# Nanobody substitutions against a type-4 uracil-DNA glycosylase

Target, a type-4 uracil-DNA glycosylase: MERTDGIDVVECERCPALVDCRSRIVNGHGPVDADVALVGEAPGANEDREGRPFVGRSGDVLDEALGAAGIPRETVRIINCVRCRPPDNRDPHEEELANCRPYLDAEVDAVDPEALVTLGKVPAEHLLDRSVGVTDEAGEVYDARIAGAPRRVVVSVHPAATLYDPSQREALDRALERAADLAGESESGQSRLGEF

Starting nanobody: EVQLVESGGGLVQPGGSLRLSCAASGFTIEDNWMSWVRQAPGKGLEWIGRILLVGLILYNPSLKSLVTISRDNSKNTLYLQMNSLRAEDTATYYCATTSSKRRRPLDFDYWGQGTTVTVSS

Modelled complex:
């Protein structure tokens, strides 16, 4: 019962609790050739209603922080670990993360970003496959094999954390600044056409 | 040494089907984006589609209903199945690879020599 159109999921029933809760599948948004991809946890109520990631108050915070880092939102790809809203906005269960992982992998493969920024603990731990102290590790770059290739993962706090604790804004800014730096490096290190 | 060798071209009648192969050596096709591209006589290059590392296939929307891309990792070979062929599908067909999306769809690291398909009555 699964159907996709490129990297967009059109039909999926893998996660019964999420299917019962969601109004729609929330696919990634932004350029498919973006240098920076932001990876969140799951759609919230606003995202479920609108069909786009990060459109509520945390999305407003993210917009402001991207602007401060010199990264227009329209240039980044924004995706989530799961594409369906969990009941009561709970964290996705391990099984739900695993069920949705092939879609995340296909999207990361297709976008092939210079930097993957994990927004919050769930995406960081999911992509790095270990415990992560997101506040302490914000701005750090880790190598991980994701979607068949080595990827650079930049750890960040979730933008919503800054709504509860404004001091967390510095952690968000550090991560986005590092992602911008990594994207800038690709221009100087790009290989030429191969020859026999 | 990286090499890509296309085969399976030839003469086919309109409405016919043809399966092209691209044998790769010097690298593992599973570790690279692999693409099919064609060039009709006197025309520019036209991207057909690409198979990604995880196996997702992205097609040129105008050709999506006519072609199927697949790979056999154990034989290190990429395939292009073409159905319901028309005279305008007459072209030299190339397989190509790149390690990065930063290259445009037609700006590849390595190319094959091509195999010619002629669709004619």
């Amino acid at each position: 019962m699964e159907r996709t159109d490129g990297i967009d999921v059109v039909e999926c029933e893998r996660c019964p609790a999420l299917v019962d809760c969601r109004s729609r599948i929330v696919n990634g948004h932004g350029p498919v050739d973006a240098d920076v991809a932001l990876v969140g946890e799951a759609p919230g109520a606003n995202e479920d209603r609108e069909g786009r990631p990060f459109v509520g108050r945390s999305g407003d915070v993210l917009d402001e922080a991207l602007g401060a880092a010199g990264i227009p939102r329209e240039t980044v790809r924004i995706i989530n670990c799961v594409r369906c809203r969990p009941p009561d906005n709970r964290d996705p269960h391990e099984e739900e993360l695993a069920n949705c992982r092939p879609y995340l992998d296909a999207e990361v493969d297709a976008v092939d970003p210079e930097a993957l920024v994990t927004l919050g603990k769930v995406p960081a731990e999911h992509l790095l496959d270990r415990s992560v102290g997101v506040t302490d590790e914000a701005g750090e770059v880790y190598d991980a094999r994701i979607a068949g290739a080595p990827r650079r993962v930049v750890v960040s706090v979730h933008p919503a954390a800054t709504l509860y604790d404004p001091s967390q804004r510095e952690a968000l800014d550090r991560a986005l600044e590092r992602a911008a730096d990594l994207a800038g490096e690709s221009e100087s290190g790009q290989s030429r056409l191969g020859e026999f | 040494e990286v090499q890509l060798v296309e085969s399976g071209g030839g003469l086919v009648q309109p409405g016919g089907s043809l399966r092209l192969s691209c044998a790769a050596s010097g690298f593992t096709i599973e570790d690279n984006w692999m693409s099919w591209v064609r060039q009709a006589p006197g025309k520019g290059l036209e991207w057909i589609g690409r198979i990604l590392l995880v196996g997702l296939i992205l097609y040129n929307p105008s050709l999506k209903s006519l072609v199927t891309i697949s790979r056999d990792n154990s034989k290190n070979t990429l395939y292009l199945q073409m159905n319901s062929l028309r005279a305008e599908d007459t072209a030299t067909y190339y397989c190509a690879t790149t390690s990065s999306k930063r290259r445009r769809p037609l700006d590849f690291d390595y190319w094959g020599q091509g195999t010619t398909v002629t669709v004619s009555s």

The site centered on a target helix bearing A106, D109 and A110, flanked by loops. The nanobody's CDR2 covered this helix with L52, L53, V54 and L56, joined by W33 from CDR1. In CDR3, K101 and R102 met an acidic patch formed by target D33, D35, D112 and E114. Residues are numbered sequentially along each chain, without an antibody numbering scheme.

All structures and binding outcomes here were predicted by computation, not measured.

## Round 1: D107L

D107L was expected to make the nanobody a weaker binder than the starting design. D107, in CDR3, had no steady contact with the target, yet the leucine variant could not be placed with confidence. The aspartate may have supported the loop's shape, but the contacts offered no explanation, and D107 stayed.

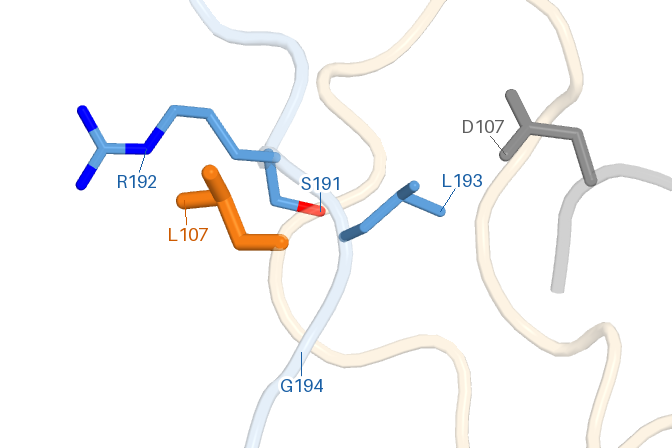
D107L laid onto the earlier pose near target S191, R192, L193 and G194, with the old side chain gray, the new one orange and target residues blue. Each close-up shows one of several predicted models, with close polar atoms joined by dashes; a bond that most other predictions lack is treated as absent in the text.

## Round 2: V54A

With V54A, a weaker binder was expected. V54 in CDR2 had rested against target A106, D109 and A147 while its backbone hydrogen-bonded to D109. Alanine gave no reliable binding geometry and was dropped. It can offer the same backbone bond, so the likely loss was the pair of methyl groups that filled the space between the target's helix and loop.

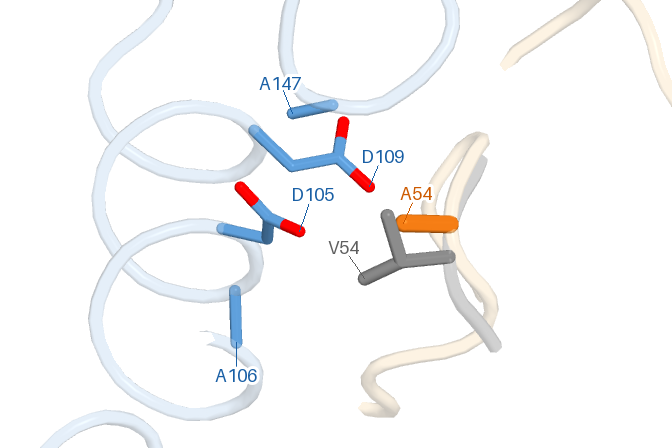
V54A beside target D105, A106, D109 and A147.

## Round 3: V54Y

V54Y was also expected to be a weaker binder. Valine's fit against target A106, D109 and A147 gave way to an uncertain complex, perhaps because a tyrosine ring needed more room than was available. With both a smaller and a larger side chain faring worse, the position appeared sensitive to size, and valine remained.

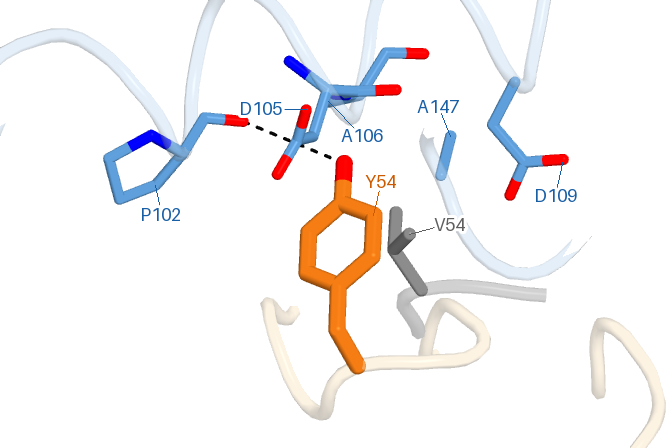
V54Y with target P102, D105, A106, D109 and A147.

## Round 4: Y110F

The Y110F variant was expected to bind about as well as the starting design. Y110 in CDR3 had leaned on target F196, whereas phenylalanine, which lacks only the hydroxyl, held no lasting contact. The interaction with F196 therefore seemed to contribute little here. The substitution was not carried forward.

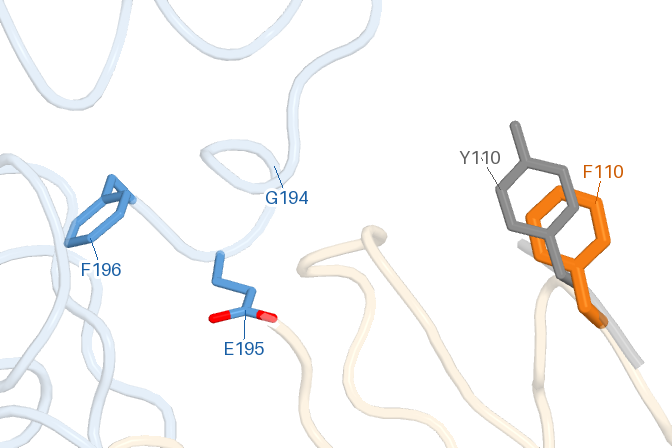
Y110F near target G194, E195 and F196.

## Round 5: L56Q

L56Q left predicted binding essentially unchanged. L56 in CDR2 had touched target G6 and A106, and glutamine instead hydrogen-bonded to the G6 backbone. The nanobody shifted, so that its L52 reached target A106 and its W33 left target A110. A polar bond apparently made up for the lost nonpolar contact without adding more, and the starting design remained the best so far.

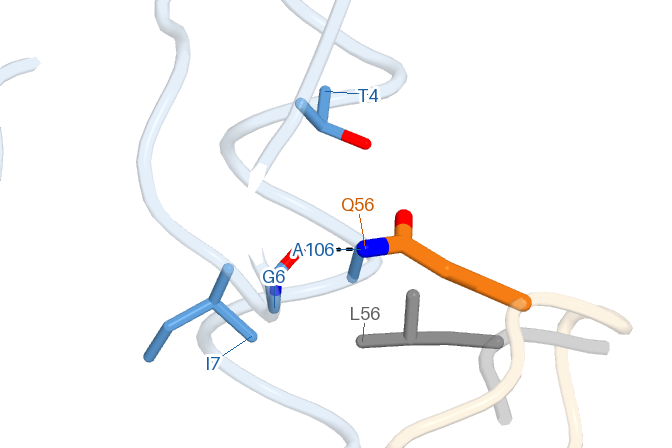
L56Q alongside target T4, G6, I7 and A106.

## Round 6: L52Y

A weaker binder was expected from L52Y. L52 in CDR2 had lain against D109 and A110 on the target helix, and no dependable arrangement emerged with tyrosine. A long, rigid ring may have held the rest of the loop too far from the helix. Leucine was retained.

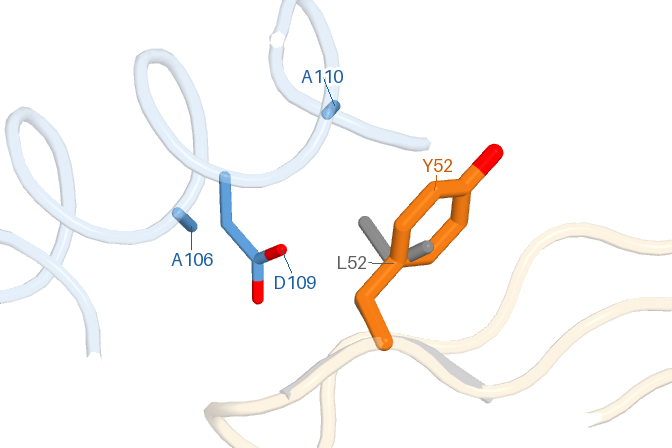
L52Y superimposed on the earlier pose, with target A106, D109 and A110.

## Round 7: L52N

L52N was likewise expected to yield a weaker binder and was set aside. Its placement was too uncertain to show what became of the contacts with target D109 and A110. Asparagine resembles leucine in shape but is smaller and polar, a poor partner for an alanine methyl group. Taken with L52Y, this suggested a need for a medium-sized nonpolar side chain.

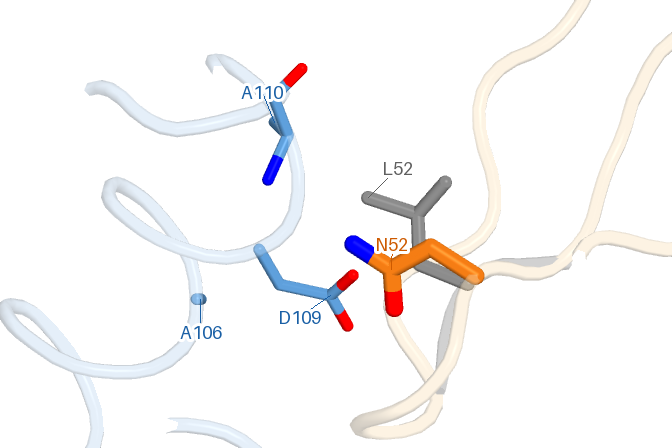
L52N laid onto the earlier pose beside target A106, D109 and A110.

## Round 8: S99G

The nanobody carrying S99G was expected to be a weaker binder. S99 in CDR3 made no persistent target contact, and the glycine variant settled into no convincing pose, so direct contacts did not explain the result. Glycine's extra backbone freedom may have loosened the loop that presented K101 and R102. Serine was kept.

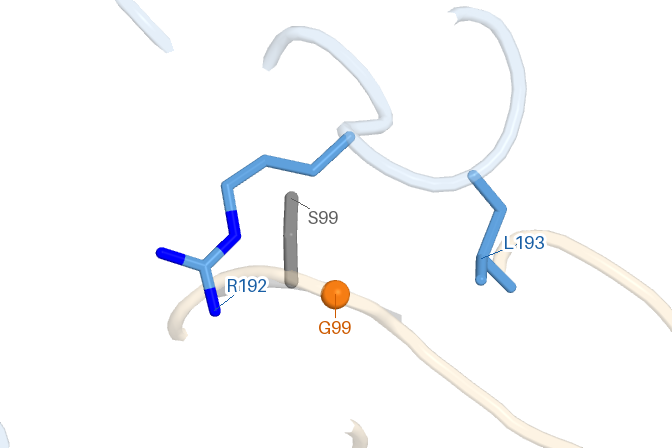
S99G near target R192 and L193.

## Round 9: L56F

L56F was expected to be a stronger binder and became the best design so far. Phenylalanine preserved leucine's contacts with target G6 and A106 and extended to T4. As the pose shifted, nanobody V54 lost touch with target A106, and framework K64 exchanged its salt bridge to target D5 for a hydrogen bond to the T4 backbone.

Glycine leaves the target's backbone exposed, and a broad, flat ring plausibly covered that surface better than leucine or glutamine did. The accompanying rearrangement may also have contributed.

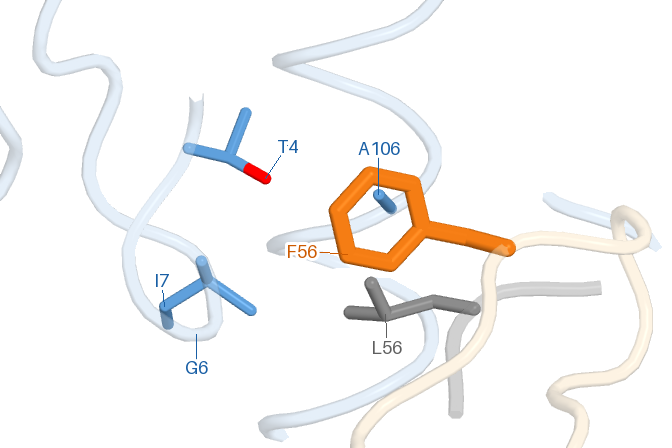
L56F with target T4, G6, I7 and A106.

## Round 10: V54K

Added to the L56F design, V54K was expected to give a much weaker binder. Valine now sat against target D105, D109 and A147, still with its backbone bond to D109. Although lysine might seem suited to the nearby aspartates, the variant had no trustworthy pose and was discarded. Together with alanine and tyrosine, it implied that a compact nonpolar fit mattered more here than complementary charge.

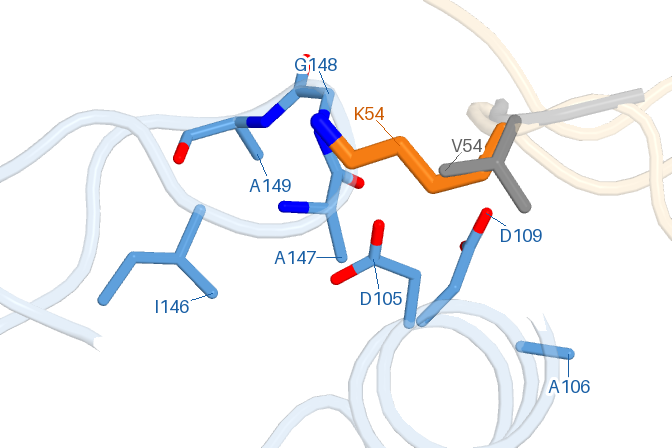
V54K overlaid on the earlier pose among target D105, A106, D109 and I146 through A149.

## Round 11: F27I

F27I was expected to be a weaker binder than the L56F design. F27 in CDR1 had contacted target F196, while isoleucine found no steady partner. The nanobody also moved, and its W33 lost contact with target A110. Either the missing aromatic contact or the shift could have been responsible, and F27 stayed.

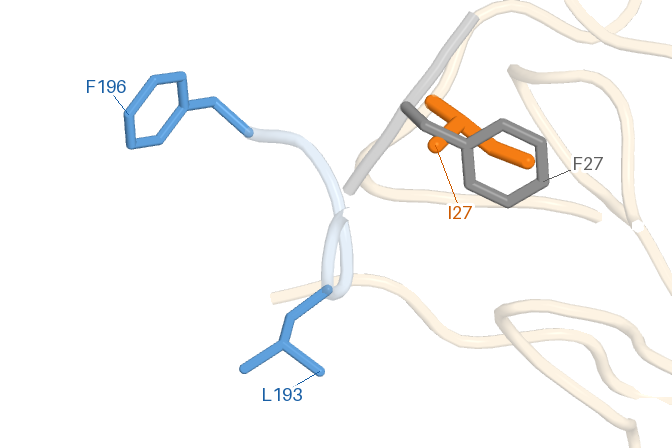
F27I near target L193 and F196.

## Round 12: L53R

With L53R, the nanobody was expected to be a stronger binder. Arginine kept this CDR2 position's backbone hydrogen bond to target D109 and its packing against D109 and G148. It also reached A149 and formed salt bridges with D109 and D112. Elsewhere, nanobody K101 gained a hydrogen bond to the target's V111 backbone, along with packing and a backbone hydrogen bond to D112.

Arginine's long stem seemed to do leucine's job while its charged tip engaged the aspartates, apparently outweighing the like charge of nearby target R151. L53R+L56F became the best design so far.

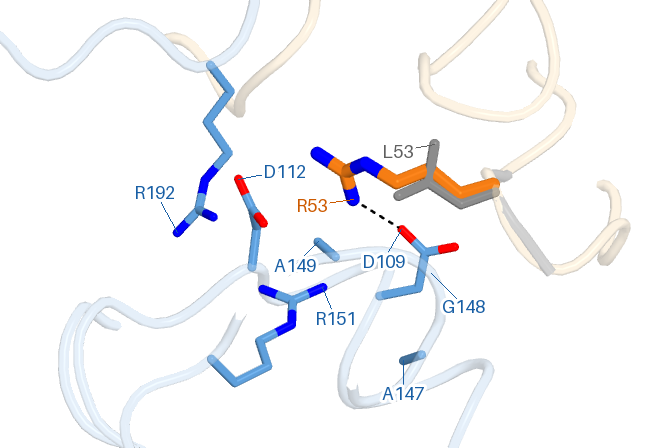
L53R among target D109, D112, G148, A149 and R151.

## Round 13: I57P

I57P was expected to be a comparable binder to L53R+L56F. Neither isoleucine nor proline at this CDR2 position engaged the target consistently, although nanobody K101 lost its backbone hydrogen bond to target D112. The loop seemed to tolerate proline's restricted backbone without benefiting, and isoleucine was left in place.

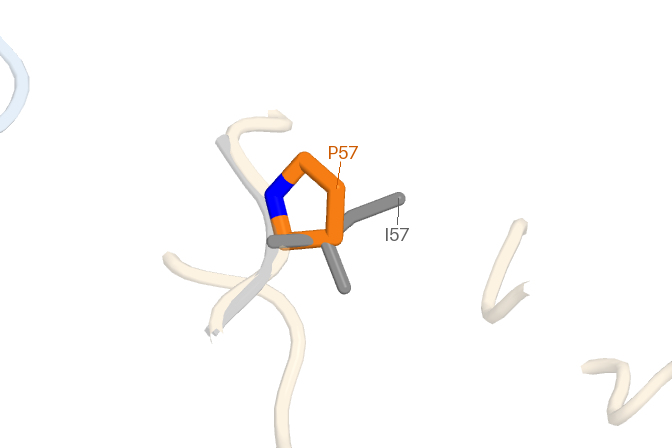
I57P, with no target residue close enough to be drawn.

## Round 14: S100K

A stronger binder was expected from S100K, making L53R+L56F+S100K the best design so far. Serine and lysine at this CDR3 position both only grazed target D112, and nanobody K64 lost its hydrogen bond to the target's T4 backbone. These contacts did not account for the gain. One possibility was longer-range attraction between the added positive charge and the target's acidic surface around D112 and E114.

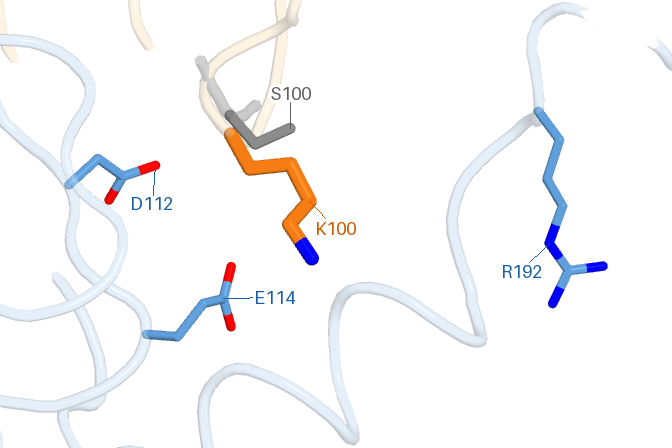
S100K near target D112, E114 and R192.

## Round 15: R53N

R53N was expected to be a far weaker binder than the best design so far. Arginine had bridged to target D109 and D112 and lain along G148 and A149, whereas the asparagine variant could not be positioned reliably. Short and neutral, asparagine presumably supplied neither arginine's charge pairing nor the packing that leucine had also provided. R53 was retained.

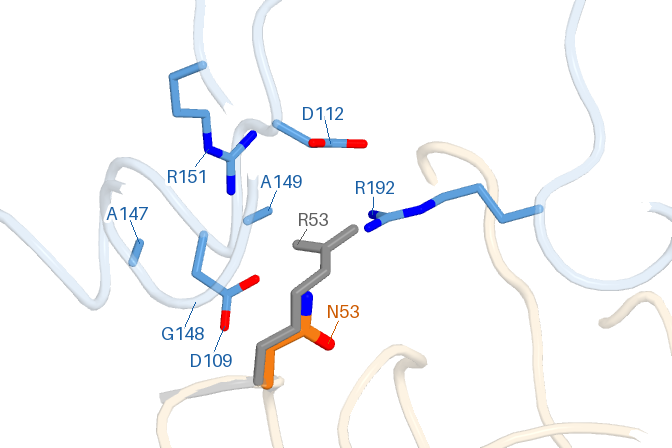
R53N with target D109, D112, G148, A149 and R151.

## Round 16: D31L

The D31L variant was expected to be a weaker binder. D31 in CDR1 had formed a salt bridge with target R145, and leucine instead lay against E195. The pose shifted, bringing nanobody R53 near the like-charged target R192. Nanobody K101 lost its packing with target D33, its hydrogen bond to the A34 backbone and its salt bridge to D35.

Framework K64 regained its bond to the target's T4 backbone, apparently too little to compensate. The aspartate may have helped orient the whole nanobody, and it was kept.

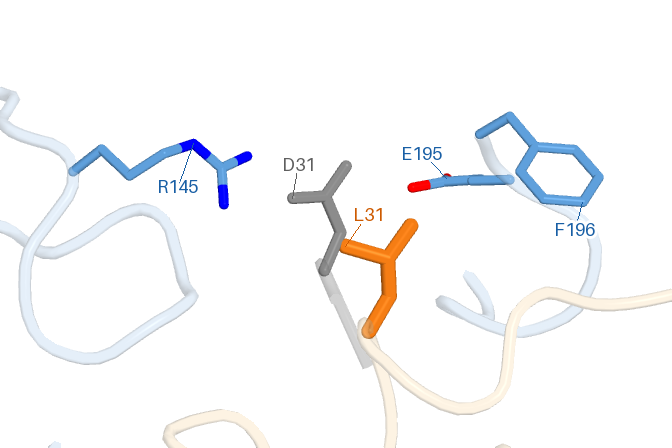
D31L beside target R145, E195 and F196.

## Round 17: W33Y

W33Y was expected to produce a weaker binder and was not adopted. W33 in CDR1 had hydrogen-bonded to target D109 while covering A110 and D112. Tyrosine still bonded to D109, added a bond to its backbone and touched D112, but no longer covered A110. Nanobody R53 also came away from target G148 and A149. The packing supported by tryptophan's larger ring seemed to be worth more than the extra hydrogen bonding.

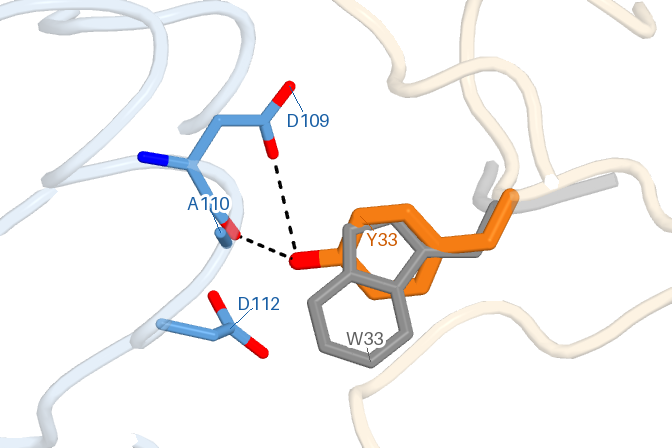
W33Y with target D109, A110 and D112.

## L53R+L56F+S100K and the target's preferences

The best design overall carried L53R+L56F+S100K. It was expected to be a far stronger binder than the starting design, and its interface was modeled with confidence.

Its sequence: EVQLVESGGGLVQPGGSLRLSCAASGFTIEDNWMSWVRQAPGKGLEWIGRILRVGFILYNPSLKSLVTISRDNSKNTLYLQMNSLRAEDTATYYCATTSKKRRRPLDFDYWGQGTTVTVSS

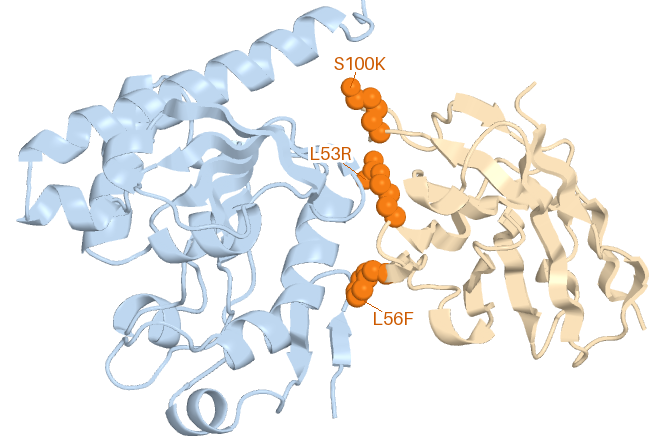
The whole final complex, with the target pale blue, the nanobody pale orange and the side chains of L53R+L56F+S100K as orange spheres.

The predictions favored an interface built around target D109 and its helix, carried by nanobody W33 and CDR2. Tryptophan at 33 combined a hydrogen bond with broad packing, while 52 and 54 did best with the closely fitting aliphatic side chains of leucine and valine. Arginine at 53 joined packing to salt bridges with target D109 and D112. At 56, an aromatic ring was preferred, lying over target T4, G6, I7 and A106.

Around that core, the predictions favored complementary charge: nanobody D31 opposite target R145, K101 against target D33 through D35 and D112, and lysine at 100, though the reason for that last preference was unclear. They disfavored shrinking, enlarging or charging position 54, a bulky or polar residue at 52, a short neutral one at 53, a smaller ring at 33 and loss of the acid at 31. They also favored keeping nanobody F27, S99 and D107, even though the last two had no steady contact with the target.